User: The target is a GNAT family acetyltransferase from Actinomycetes.

Target sequence: MSAFATWFGRPERLARTLVVEHEGRLVGDLMLRVEDGWAQLDTAGAAAGVQAELGWVLDPAYAGRGLATEAVEALLTICFDDLGLRRVSANCFAGNTASWRLMERVGMRREAHRVADSLHRDLGWVDSYDYALLAEERTGGAVPLRDDARRGATTPPAG

Starting binder: MFRLRLPLGDIGLERMRQMSPEQQEKIFRVVRELRERFERDNPPFAFATLDLGDFEVVIIVIGNITLINIIP

Co-folded model of the target and the binder:
């Protein structure tokens, strides 16, 4: 049983944001929202809490140091190895080259190109991309932290 | 630029800024101590929890970064 599963497996403790610290500096936020999968009504219980939507906002002053990649890799480790999720997804403006290159670098696949679906404060309605990654698609992931027990099935005594 | 379909902002950073200087220093002291143990012992990750009364804080060291989960 990993410490992550103890804290992140409880619904009220699945914080939507994690502050990223590096060498004494606060460099941004990572975000996740655990979600149910789409399912027919009679299978909805098996699809409960099996995936997450991810996001990040990182300080541009720290760009070019590989910190964004490391932070997203850590988030993937938490999602797959600790929380036992089956799938993660993320979305960005199509013009946000840094974000979608990062998503491809960490092994996520583009699943959709959405036409004029997103409102950019300066550019008006623009395209966006959806990316996703399945647990079985990961290669060379971080050191595993999980055991065979279903992640999130164990409840801490306090709580 | 990145987007979630949730209301976005720097919510974690804002929670950190709303803490007192003493609460922030407690967090950073634990971060430093946890980083030192992580570097010394070389585990796959290290974590600690901190109860600040109004907040519970989970601190996780992985590789070259530290993640701070602030739970109101």
């Amino acid at each position: 049983m990993s410490a992550f599963a103890t804290w992140f497996g409880r619904p009220e403790r699945l914080a939507r944001t994690l502050v990223v610290e590096h060498e004494g500096r606060l460099v941004g936020d990572l975000m996740l929202r655990v979600e149910d999968g789409w399912a027919q009504l009679d299978t909805a219980g098996a699809a409960a809490g099996v995936q997450a939507e991810l996001g990040w906002v990182l300080d541009p002053a720290y760009a070019g140091r590989g910190l964004a990649t490391e932070a997203v890799e850590a988030l993937l480790t938490i999602c797959f190895d600790d929380l036992g999720l089956r799938r993660v997804s993320a979305n960005c403006f199509a013009g946000n080259t840094a974000s979608w290159r990062l998503m491809e670098r960490v092994g996520m696949r583009r699943e959709a190109h959405r036409v004029a679906d997103s409102l950019h404060r300066d550019l008006g309605w623009v395209d966006s991309y959806d990316y996703a990654l399945l647990a079985e698609e990961r290669t060379g992931g971080a050191v595993p932290l999980r055991d065979d027990a279903r992640r999130g099935a164990t409840t801490p005594p306090a709580g | 630029m990145f987007r979630l379909r949730l209301p976005l902002g720097d919510i974690g950073l804002e929670r950190m800024r709303q803490m007192s200087p003493e609460q922030q220093e407690k967090i950073f002291r634990v971060v430093r101590e946890l980083r030192e143990r992580f570097e010394r012992d070389n585990p796959p990750f290290a974590f600690a929890t901190l109860d600040l009364g109004d907040f519970e804080v989970v601190i996780i060291v992985i590789g070259n970064i530290t993640l701070i989960n602030i739970i109101p």

All structures and binding effects here are computed predictions, not measurements.

I need a binder at least as good as the reference, initially the starting design. Does Leu6Gln with Ile70Ala clear that bar?

Expert: No, predicted binding falls short. The binder's loop residue Gln6 gains a hydrogen bond to target Arg33, while Ala70 loses isoleucine's faint touch on target Val19. These contacts don't readily explain the decline.

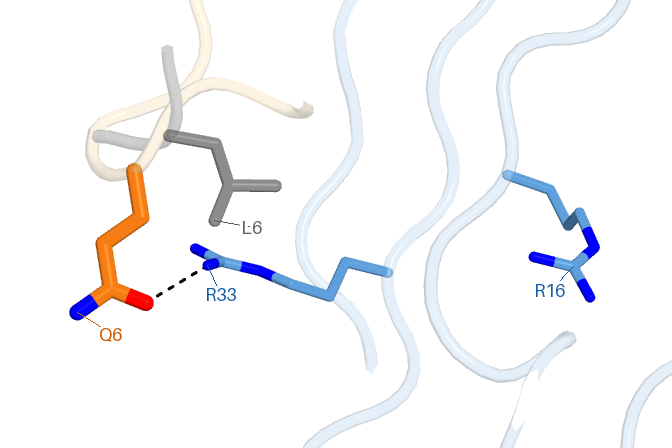
Leu6Gln near target Arg16 and Arg33, with the old side chain gray, the new orange and target residues blue. The close-ups each come from a single predicted structure, whose polar contacts are dashed; the discussion ignores those that don't recur across predictions.

User: Should Gly9Thr with Ile65Thr and Leu67Ile be avoided?

Expert: Yes, predicted binding drops sharply, and no reliable complex emerges. In the binder's third strand, Ile65 originally nestles against target Val20, Glu70 and Ala71, and Leu67 against target Leu18. Smaller, polar threonine may suit that largely greasy patch poorly, though neither other mutation is cleared.

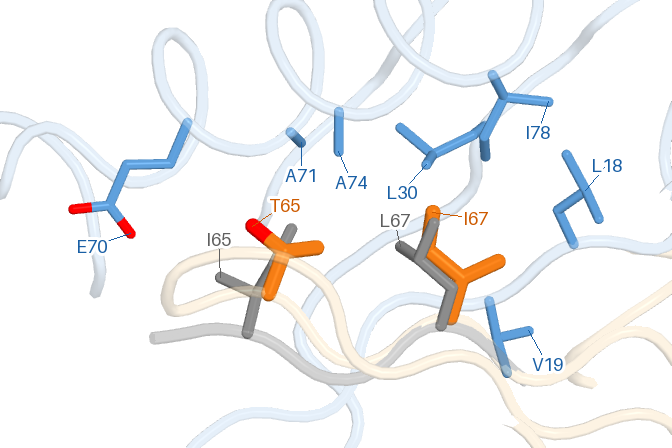
Leu67Ile and Ile65Thr near target Leu18, Glu70 and Ala71.

User: Up, down or flat: how do Arg5Tyr, Glu56Gln and Asn64Gln together affect binding?

Expert: Flat, as predicted. Tyr5 removes a positive charge near target Arg114, and Gln64 reaches target Arg65 and Leu67, but Gln56 gives up a salt bridge to target Arg13. Gains and losses may cancel, and the reference stays.

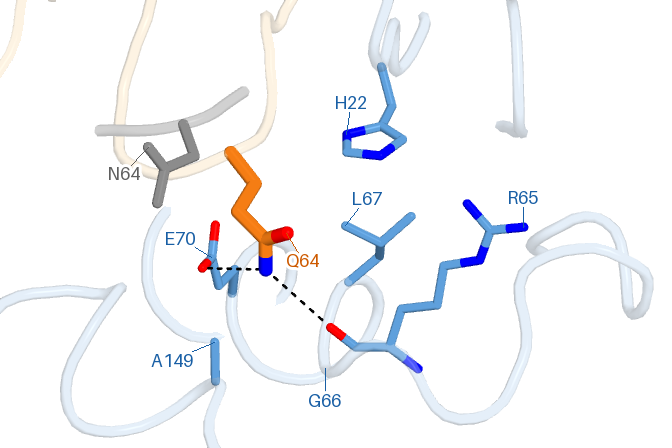
Asn64Gln near target His22, Arg65, Leu67 and Glu70.

User: Is the Thr66Asn, Ile68Asp variant tighter or looser than the reference?

Expert: Much looser by prediction, with no dependable placement. Binder Thr66 and Ile68 normally pair backbones with target Glu21 and Val19, joining strand to strand. Asparagine and aspartate favor strands less than these branched residues, which could undo the pairing.

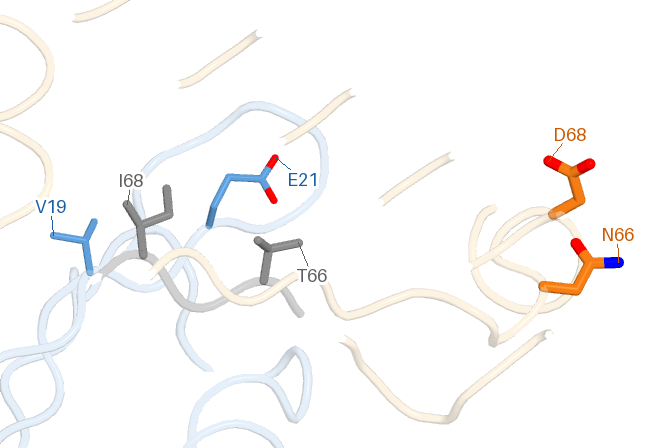
Thr66Asn and Ile68Asp overlaid on the earlier pose, near target Val19 and Glu21.

User: Does Leu13Met with Ile68Trp at least match the reference?

Expert: No, it is predicted to fall far short. In the binder's first helix, Met13 keeps target Leu26 but loses leucine's contacts with Val19, Gly28 and Asp29. Trp68 retains the backbone pairing and leans on target Val19, yet the binder shifts, perhaps to accommodate the ring.

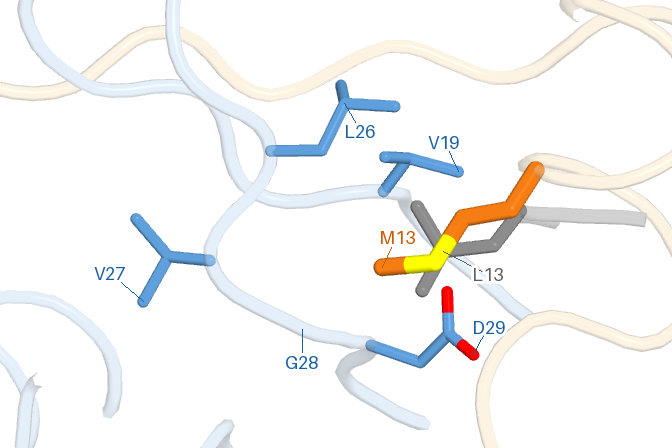
Leu13Met near target Val19, Leu26 and Asp29.

User: Should I avoid Phe2Ile with Ile65Pro?

Expert: Yes, modelled binding drops steeply. Ile2 loses phenylalanine's light contacts around target Trp56, Pro65 loses target Val20, and the binder moves. Proline lacks a backbone NH and may distort the start of the third strand.

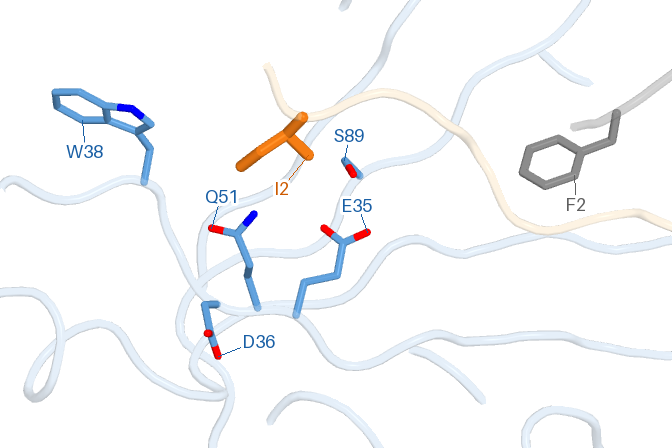
Phe2Ile with the old binder overlaid on the new pose, near target Glu35, Trp38 and Gln51.

User: Up, down or flat for Ile60Phe with Ile65His?

Expert: Far down in the prediction, without a trustworthy pose. Ile60, in the binder's second strand, normally rests on target Phe4. Rigid rings may fit poorly there or in Ile65's niche by target Val20 and Ala71.

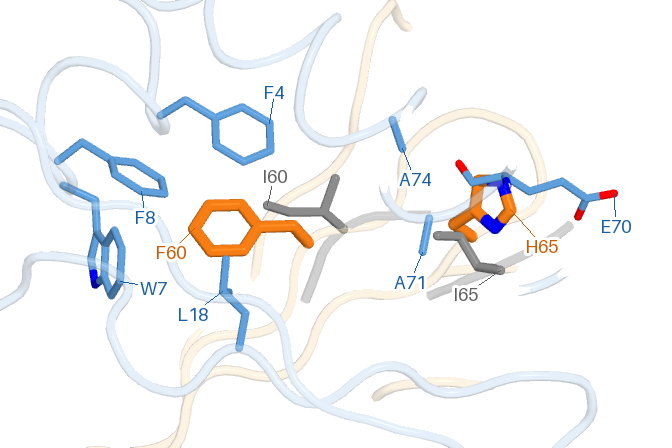
Ile65His and Ile60Phe near target Phe4, Glu70 and Ala71.

User: Do Phe2Leu, Asp10Arg and Ile68Glu make a tighter or looser binder?

Expert: A much looser one is predicted, with its position unresolved. In the reference, Phe2 only grazes the target and Asp10 has no steady partner. That casts suspicion on replacing Ile68 in the paired strand, without isolating it.

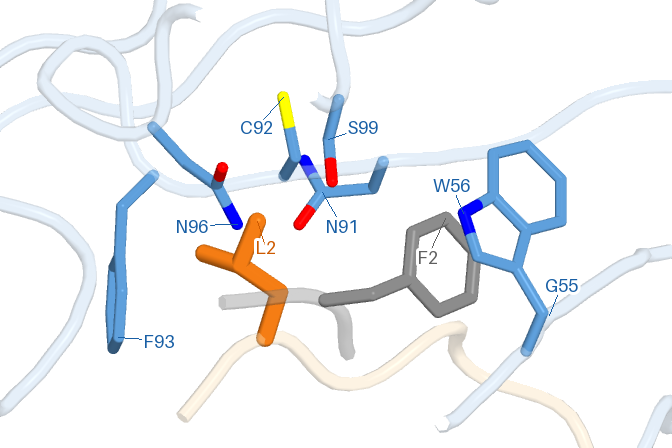
Phe2Leu overlaid on the earlier pose, near target Trp56, Asn96 and Ser99.

User: Is Leu4Ser with Phe45Tyr at least as good as the reference?

Expert: Yes, it roughly matches it in predicted binding, without replacing it. Ser4 keeps leucine's contact with target Gly55 and adds hydrogen bonds to Trp56's backbone, while binder Phe2 pairs with target Leu58. Tyr45 keeps target Phe4 but loses Ala3, possibly offsetting those gains.

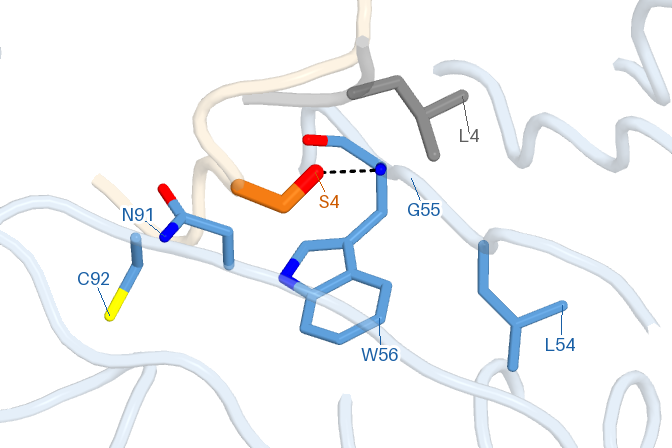
Leu4Ser with the old binder overlaid on the new pose, near target Gly55 and Trp56.

User: Should the combination of Ile65Tyr, Thr66Gly and Leu67Tyr be avoided?

Expert: Yes, expected binding collapses, and no convincing complex forms. Glycine removes Thr66's side-chain hydrogen bond to target Glu21 and probably loosens the strand. The flanking tyrosines may also crowd target Val20 and Leu18.

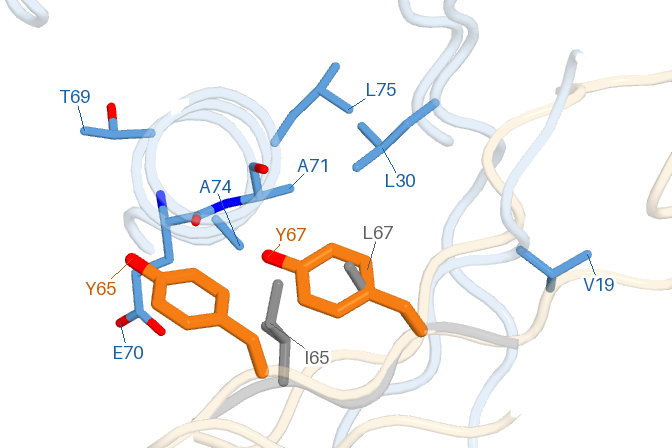
Ile65Tyr and Leu67Tyr overlaid on the earlier pose, near target Leu30, Ala71 and Ala74.

User: Up, down or flat for Leu8Ile, Ile65His and Ile68Lys?

Expert: Steeply down, by prediction, with no settled pose. Binder Leu8 normally lies against target Met31, and isoleucine preserves its greasy character. Placing polar residues at both 65 and 68 in the third strand seems the likelier cause.

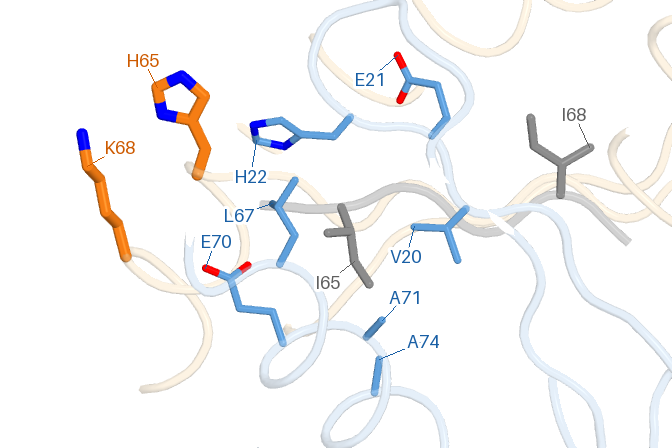
Ile65His and Ile68Lys overlaid on the earlier pose, near target Val20, Glu21 and Ala71.

User: Tighter or looser with Arg5Val, Leu13Phe and Leu67Arg?

Expert: Far looser in the model, which cannot place the binder reliably. Arg67 puts a charge where leucine meets target Leu18, a plausible penalty. Phe13 also adds bulk near target Leu26, and Val5 removes a charge near Arg114, so the cause is unresolved.

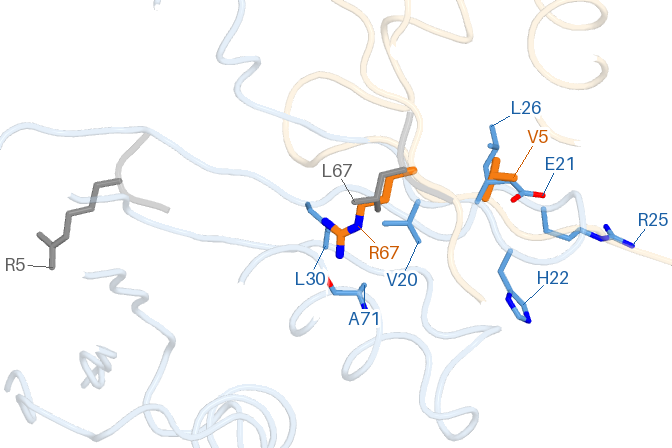
Leu67Arg and Arg5Val overlaid on the earlier pose, with target Val20, Leu26 and Leu30.

User: Does Leu13Lys with Asn64Arg meet the bar the reference sets?

Expert: Yes, it surpasses it in predicted binding and becomes the reference. In the loop before the third strand, Arg64 turns asparagine's hydrogen bond with target Glu70 into a salt bridge and reaches target Arg65 and Leu67. Lys13 retains only target Leu26, so the new charge pair is the likelier benefit, though it isn't tested alone.

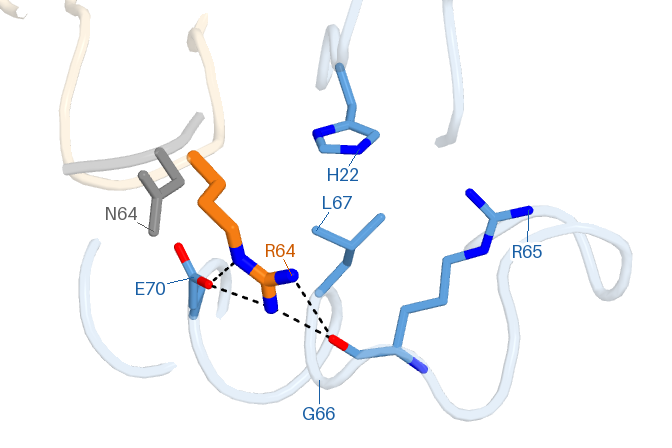
Asn64Arg near target His22, Arg65, Leu67 and Glu70.

User: Should Leu4Ser with Pro7Asp and Ile71Glu be avoided?

Expert: No, it boosts predicted binding and is the new reference, keeping Lys13 and Arg64. The pose shifts, with Ser4 and Phe2 again pairing with target Trp56 and Leu58. Asp7 meets target Val57, where proline had no steady contact. Glu71 trades isoleucine's contact with target Arg13 for a salt bridge to Arg16. Serine came with no net gain earlier, so its companions may matter.

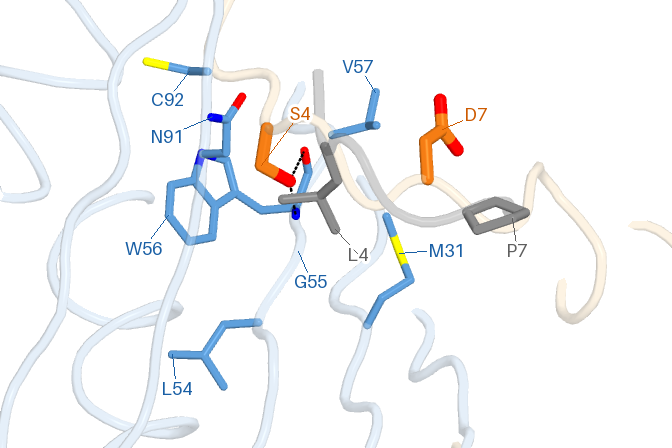
Leu4Ser and Pro7Asp near target Gly55, Trp56 and Val57.

User: Up, down or flat for Met1Glu with Arg5Asp?

Expert: Down, as modelled. Glu1 loses methionine's contact with target Pro60. Asp5 escapes repulsion from target Arg114 and reaches Phe93 and Asn96, but forfeits arginine's salt bridge to Asp117 and backbone pairing with Asn91. The binder shifts and Phe2 leaves target Leu58, suggesting a disturbed N-terminal segment.

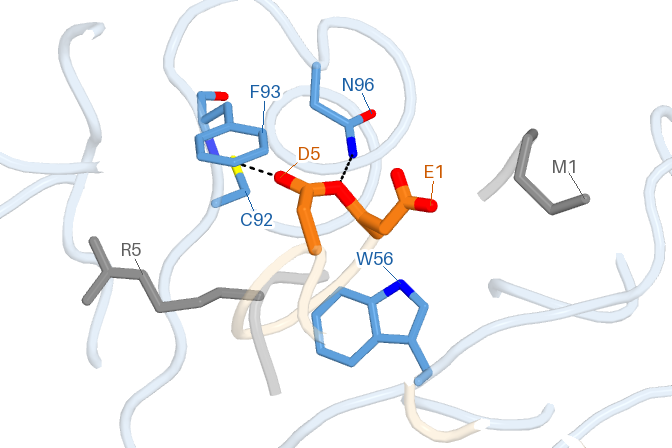
Arg5Asp and Met1Glu with the old binder overlaid on the new pose, near target Phe93 and Asn96.

User: Is the Arg3Asp, Val58Phe, Ile65Val variant tighter or looser?

Expert: Looser, by prediction. Asp3 gains a salt bridge to target Arg121 but loses Val57 and Ser99. Phe58 reaches target Ala3, Phe4 and Trp7, where valine had no steady contact, while shorter Val65 keeps target Val20 but loses Ala71. The binder moves and Phe2's backbone pairing breaks, so the losses apparently outweigh the gains.

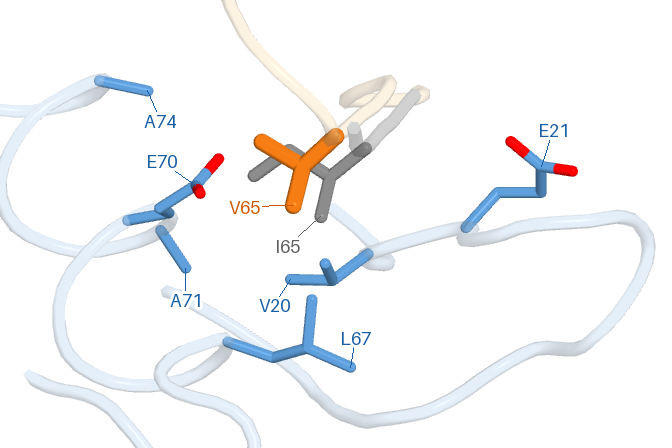
Ile65Val near target Val20, Glu70 and Ala71.

User: Does Met16Trp with Glu71Ile hold up against the reference?

Expert: No, predicted binding falls short. Trp16, in the first helix, gains contact with target Leu26, but Ile71 exchanges the salt bridge to target Arg16 for contact with Trp7. Binder Met1, Phe2 and Asp7 also lose contacts. This fits a useful role for Glu71, although tryptophan could contribute.

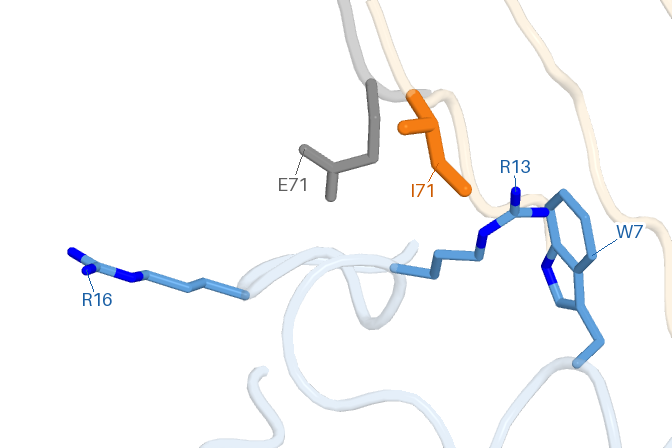
Glu71Ile near target Trp7, Arg13 and Arg16.

User: Which design is best overall, and what does this target want?

Expert: The best carries Leu4Ser, Pro7Asp, Leu13Lys, Asn64Arg and Ile71Glu. It is predicted to bind better than the start, with a confidently modelled interface.

Final binder: MFRSRLDLGDIGKERMRQMSPEQQEKIFRVVRELRERFERDNPPFAFATLDLGDFEVVIIVIGRITLINIEP

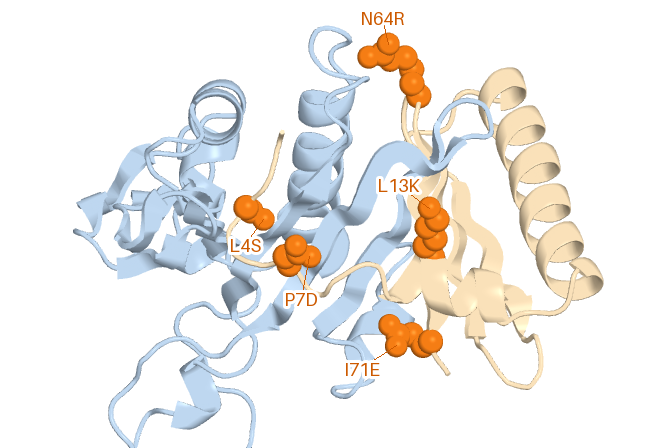
The final complex, with the target pale blue, the binder pale orange and changed side chains as orange spheres.

The predictions favor an intact third strand along target Leu18 to Glu21, with aliphatic Ile65 and Leu67 for packing and strand-forming Thr66 and Ile68 for backbone pairing. Beside it, binder Ile60 and Ile62 cover target Phe4 and Ala74.

Around that core, they favor complementary charges: binder Arg64 against target Glu70, Glu71 against Arg16, and Glu56 against Arg10 and Arg13. At the binder's N-terminus, they favor aromatic Phe2 against target Leu58 and Leu102, small, polar Ser4 along Trp56, and Arg5 reaching Asp117.

They disfavor variants with acidic residues at binder positions 1, 3 and 5, and especially those putting charges, rings, proline or glycine into positions 65 to 68. Every round combines mutations, so these single-position preferences remain inferences.